The target is Direct IAP-binding protein with low pI, from Mirini.

Target sequence: MFRALARHLCRRYPTLAFTVAFCSSSPNLKPLELKQDPAQFSHKFLIQQASSVVTSATSQLLTQSVVAIIDTVEKYRLTVLELIQLVESREQIKGGEIADELSELITGSRLKANDLKSQLLELQAFMEYVEKLVTSAAETAFLAGAEYSSTSLSERMHSAQIQVRESLKSLQNLEHDLILLQKRIIIDTEV

Starting binder: SSRLLRMVMRAVARFRRYVPDGNDPAARRSLRRVFKAALEEGERTGGLSDDEIAQINDMYADIFD

A model of the two together, with the target as the first chain:
């Protein structure tokens, strides 16, 4: 359903409008007055059109990768918060059924947090490949004379990097708080 | 005693800091668990005064009502 709507939006670039923009704006391609094939749609035009399609597909991959990272960070962040609350409660509640119940919940929350951390690490590793692809696609589109597509993709990448960085910032604070809590428990147990 | 009240106060502070709109259902469930655990442990041990119980109940109402 969502993919069908995205496809409708992606079909707004008619070939003729693209040809005119390409001929007037390419700094790295020779002007149309060069001796080209007599056909109106030269190799230059076809390469530029293909490059623009690649930037669109690459932009969608970037968007989905960022959404997956941000969603996974949010789930992991809230699980770490839950774990901090459980661990500190277990430290203050020394016995009874409540203490046993908290211990079980801590075990489950640790497993969930570990799984989400693993998922996040995999997504971050994949994002490094996506970033390389974005850089390559933007450079190729610029050289092909699809300068608007190149600039648009580069701006989306910059915005994506900021969004991911900001999403990770709040998580880092919570992870630090958990580490400090766990260190305090270990030290207090020794004495 | 003040141990359990401080536990609740720290949990509320973390919730307000890390769940700013206060609407995440899992975070709300987790915080309710802290309130329940404090009140039950206080009853088991006699470790909460009537004033401390009233404070805990007031914080609960402020967040969940």

All structures and binding effects described here are computed predictions, not experimental findings.

## Candidate 1

R3K and Y18I together greatly reduce predicted binding relative to the starting design, which serves as the reference. In the reference, binder Arg3 touches target Gln92, while binder Tyr18 lies against target Leu81 and Leu174 and hydrogen-bonds to Asp177. Neither replacement holds a steady contact, and the binder docks differently. Isoleucine lacks tyrosine's reach and hydroxyl, a plausible cause, although either substitution could be responsible.

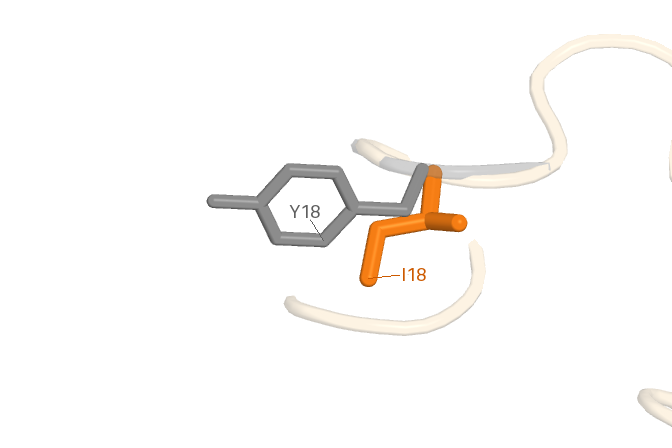
Y18I, with the old binder laid onto the new pose, the old side chain gray and the new one orange; target residues, blue elsewhere, are too distant to draw. In every panel, a dashed line is a polar contact in that particular model; the text follows the consensus of the predictions, so the two can differ.

## Candidate 2

With M7W and R33K, the candidate is far inferior by the score. Binder Trp7, in helix 1, keeps methionine's contacts with target Ser89, Gln92 and Ile93 and adds Glu88. In helix 2, however, binder Lys33 loses arginine's salt bridge to target Glu82 and its packing against Leu105. Preserving a charge does not necessarily preserve its interactions.

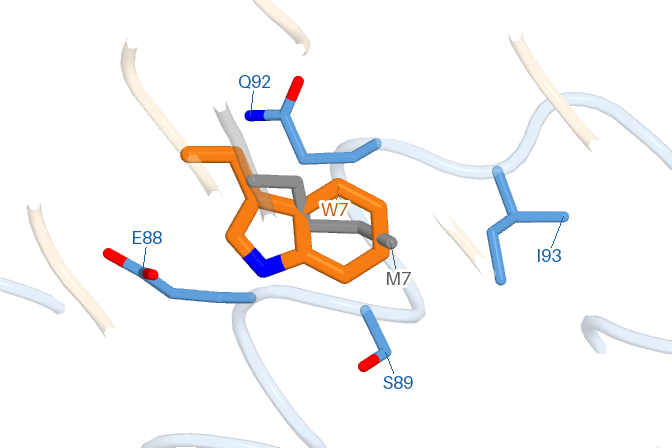
M7W with target Glu88, Ser89, Gln92 and Ile93.

## Candidate 3

Combining A11K with R33H sharply reduces predicted binding. The backbone hydrogen bond between binder Ala11 and target Gln85 disappears, and in an altered pose binder His33 meets target Val191 in place of Glu82 and Leu105. A long lysine may not fit where helix 1 approaches the target so closely.

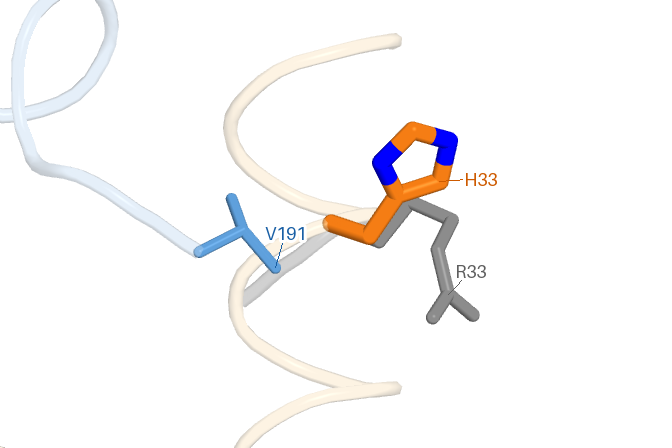
R33H with target Val191, the old binder laid onto the new pose.

## Candidate 4

L4I and F15A, both in helix 1, reduce predicted binding. Binder Leu4 only grazes target Gln92 and Ile93, and isoleucine makes no lasting contact. Binder position 15 brushes target Gln85 with either side chain. These marginal contacts do not explain the decline; removing phenylalanine may weaken the binder's own packing.

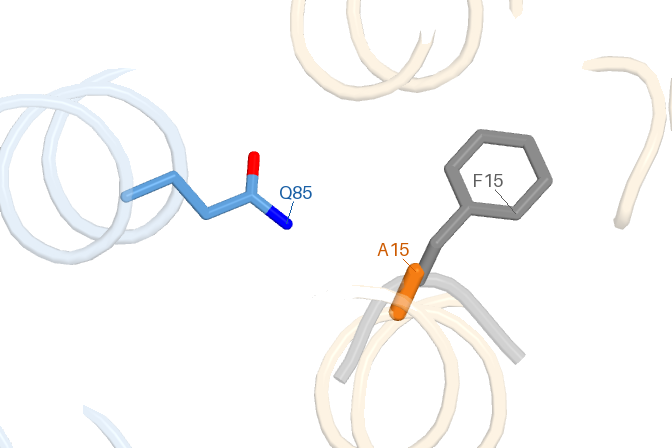
F15A with target Gln85.

## Candidate 5

The pairing of A11K and A37Q is far inferior by the score. Binder Lys11 again loses the backbone hydrogen bond to target Gln85, and binder Gln37, in helix 2, lacks even alanine's faint contact with target Ile93 and Ile98. The pose changes in both candidates containing A11K, which casts suspicion on lysine without isolating its effect.

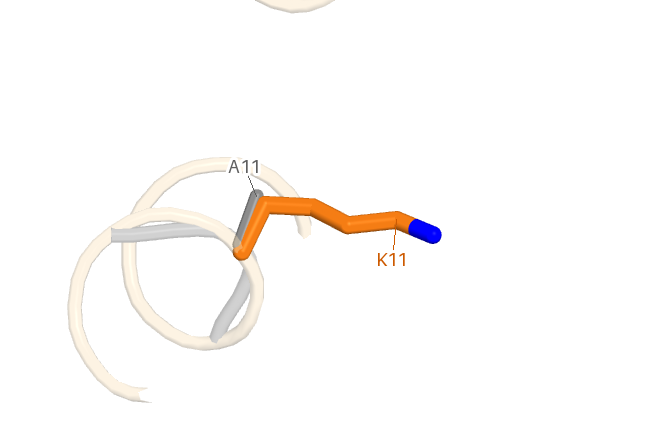
A11K, the old binder laid onto the new pose, with no target residue near enough to draw.

## Candidate 6

R10Y and V34S leave predicted binding greatly reduced. In the reference, binder Arg10 forms a salt bridge with target Glu88, and binder Val34 lightly touches target Gln85 and Ser89. Neutral tyrosine cannot replace that charge pair. The candidate cannot be placed reliably on the target, however, so its contacts are unknown.

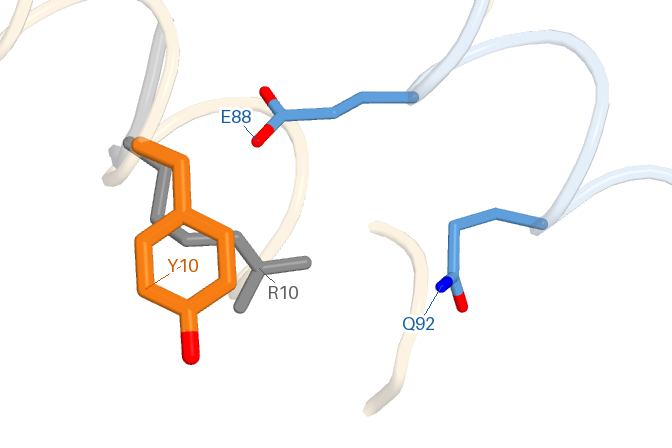
R10Y with target Glu88 and Gln92.

## Candidate 7

With M9R and A26Q, predicted binding is improved. Binder position 9, in helix 1, has no steady target contact before or after. In helix 2, where Ala26 also had none, binder Gln26 rests against target Leu78 and hydrogen-bonds to Thr79 and Glu82. Glutamine's longer reach and amide group probably explain the gain, though an indirect contribution from M9R remains possible. Both substitutions are carried forward in the new reference.

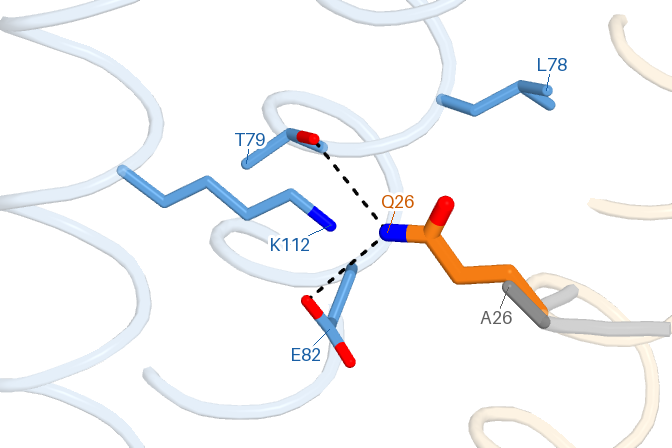
A26Q with target Leu78, Thr79, Glu82 and Lys112.

## Candidate 8

R10K and R14L make the candidate far inferior by the score. Both binder arginines, a turn apart on helix 1, form salt bridges with target Glu88, and both bridges vanish. Binder Leu14 still contacts target Leu81 and Ile84 but cannot hydrogen-bond to Gln85, while binder Lys10 remains near the like charge of target Arg184. Hydrophobic packing alone appears insufficient here.

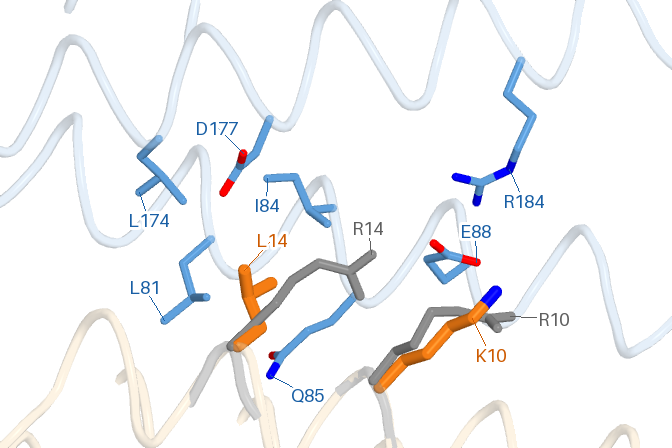
R14L and R10K with target Leu81, Ile84, Gln85, Glu88, Leu174, Asp177 and Arg184.

## Candidate 9

A11R and R44Q strongly reduce predicted binding. The binder shifts to another pose, losing the hydrogen bond from its position 11 to target Gln85 and the glancing contact of its Arg44, in helix 2, with target Gly95. As with lysine, crowding at position 11 is a reasonable inference.

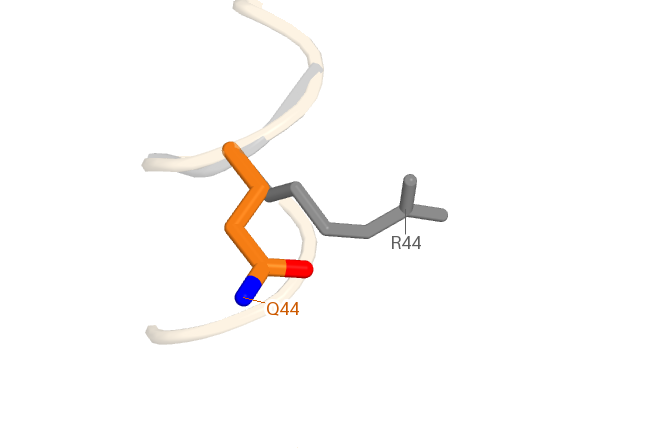
R44Q, the old binder laid onto the new pose, with no target residue near enough to draw.

## Candidate 10

Introducing A37M and E40V into helix 2 greatly reduces predicted binding. Binder Met37 gains packing against target Ile98 and Leu102, and binder Val40 retains contact with Ile98. Meanwhile, helix 1 loses hydrogen bonds from Arg3 to target Gln92 and from Ala11 and Arg14 to target Gln85. Extra bulk beneath one helix may unseat the other.

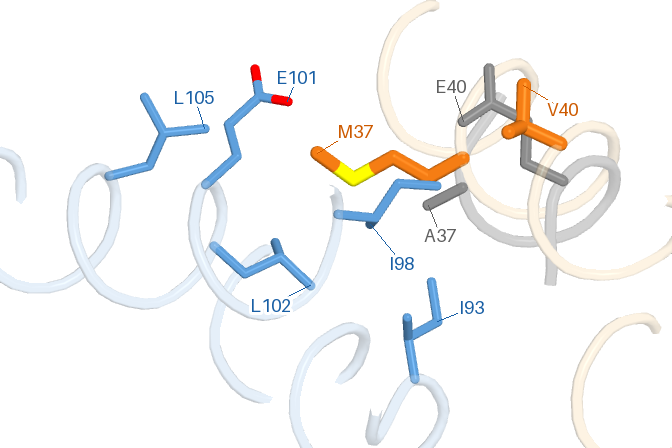
A37M and E40V with target Ile93, Ile98, Glu101, Leu102 and Leu105.

## Candidate 11

The candidate carrying L4F and R14K is far inferior by the score. No reliable pose emerges, so only the old contacts offer clues. Binder Leu4 merely skims target Gln92, whereas binder Arg14 engages target Leu81, Ile84, Gln85 and Glu88. Lysine may be unable to bridge the two polar partners as arginine's broad guanidinium group does.

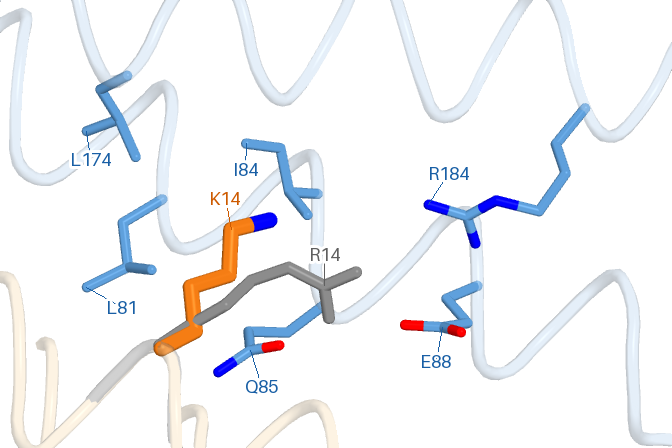
R14K laid onto the earlier design's pose, with target Leu81, Ile84, Gln85, Glu88, Leu174 and Arg184.

## Candidate 12

With D24N and E41R, predicted binding is sharply reduced. Binder Asn24, in a loop, still contacts target Leu78, and binder Arg41, in helix 2, still contacts target Ile93. Only the packing of binder Glu40 against target Ile98 is lost, which hardly explains so large an effect. The charge reversal near target Lys94 may contribute.

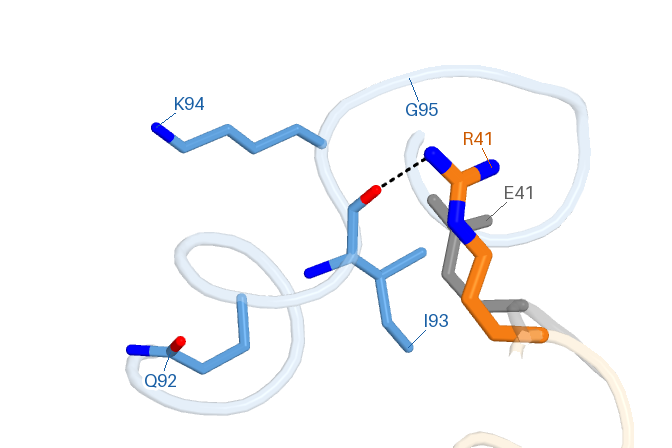
E41R with target Gln92, Ile93, Lys94 and Gly95.

## Candidate 13

R17F and Q26K give a candidate inferior by the score. The salt bridge from binder Arg17, in helix 1, to target Asp177 disappears, as do the contacts of binder Gln26 with target Leu78, Thr79 and Glu82. In the resulting new pose, neither replacement finds a steady partner. Either loss could account for the decline.

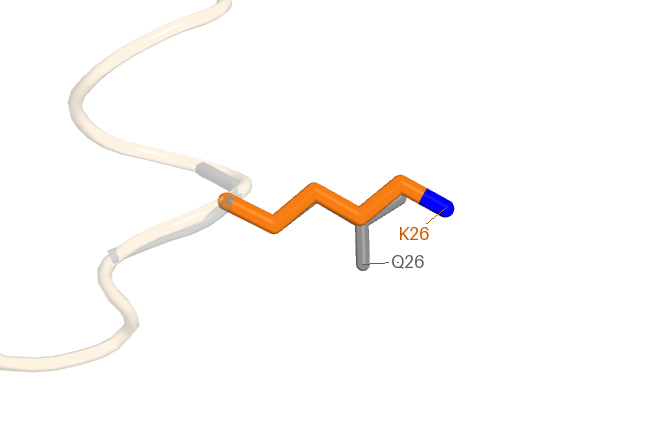
Q26K, the old binder laid onto the new pose, with no target residue near enough to draw.

## Candidate 14

R3D and A37V leave predicted binding essentially unchanged. Binder Val37 settles against the hydrophobic patch of target Ile93, Ile98 and Leu102. The shorter binder Asp3 scarcely reaches target Gln92, however, and binder Ala11 and Arg14 lose their hydrogen bonds to target Gln85. Gains and losses appear to cancel, and neither substitution is kept.

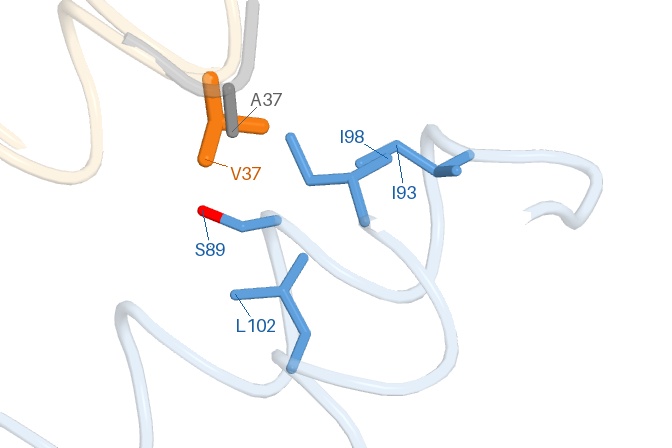
A37V with target Ser89, Ile93, Ile98 and Leu102.

## Candidate 15

Together, A11V and R33H greatly reduce predicted binding. Binder Val11 trades the backbone hydrogen bond for packing against target Gln85 and Glu88, and nearby binder Arg14 also loses its hydrogen bond to Gln85. Binder His33 keeps target Leu105 but loses Leu86, which arginine touches in this reference. Even modest bulk at position 11 may be disruptive, though R33H could share the blame.

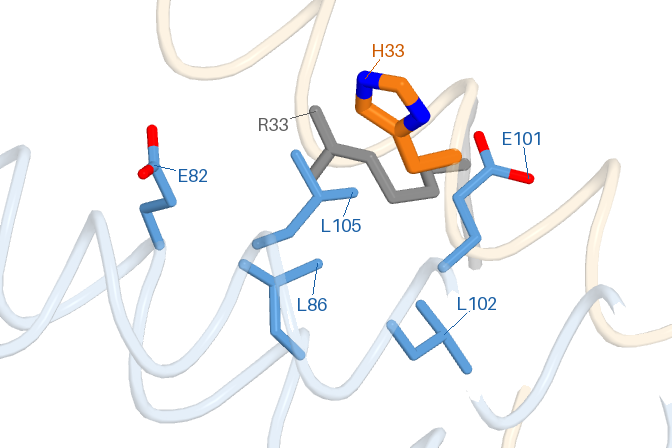
R33H with target Glu82, Leu86, Glu101, Leu102 and Leu105.

## Candidate 16

The candidate carrying D24E and D62E is superior by the score. Binder Glu24 keeps the loop's contact with target Leu78 but approaches the like charge of target Glu74. Binder position 62, in helix 3, has no steady target contact in either form. Packing against target Ile98 passes from binder Glu40 to Ala37. These changes do not clearly explain the improvement. Both substitutions are carried forward.

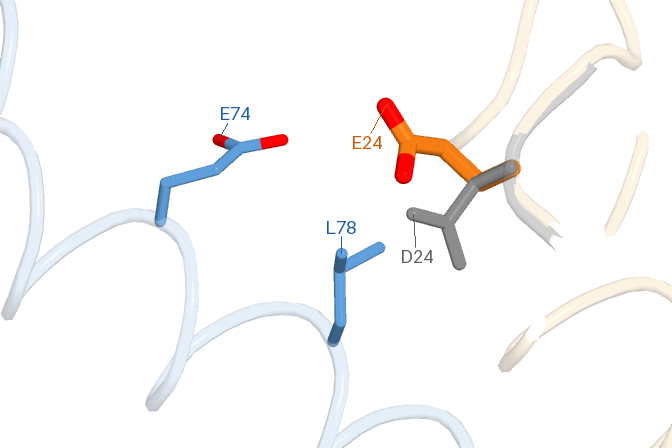
D24E with target Glu74 and Leu78.

## The resulting design

Candidate 16 is the best overall. It carries M9R, D24E, A26Q and D62E, is far superior to the starting design by the score, and has a confidently predicted interface.

Final binder: SSRLLRMVRRAVARFRRYVPDGNEPQARRSLRRVFKAALEEGERTGGLSDDEIAQINDMYAEIFD

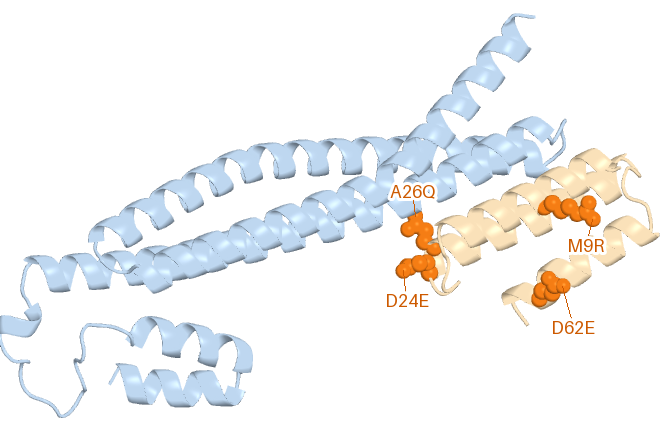
The final complex, with the target pale blue, the binder pale orange and the side chains that differ from the start as orange spheres.

## What the predictions favor

Because substitutions come in pairs, preferences at single positions are inferences. On binder helix 1, the predictions favor arginines at 10 and 14 facing target Glu88, with a small alanine at 11 beside target Gln85. Binder Arg17 and Tyr18 both engage target Asp177, and the tyrosine ring also covers target Leu81 and Leu174.

On binder helix 2, they favor glutamine at 26 for hydrogen bonds to target Thr79 and Glu82, arginine at 33 against target Leu105, and glutamate at 41 beside target Ile93 and Lys94. A compact nonpolar side chain at binder position 37 suits the patch around target Ile98.

The predictions argue against enlarging binder position 11, exchanging the arginines at 10, 14 or 33 for lysine, and adding hydrophobic contact at the expense of the polar network around target Gln85 and Glu88.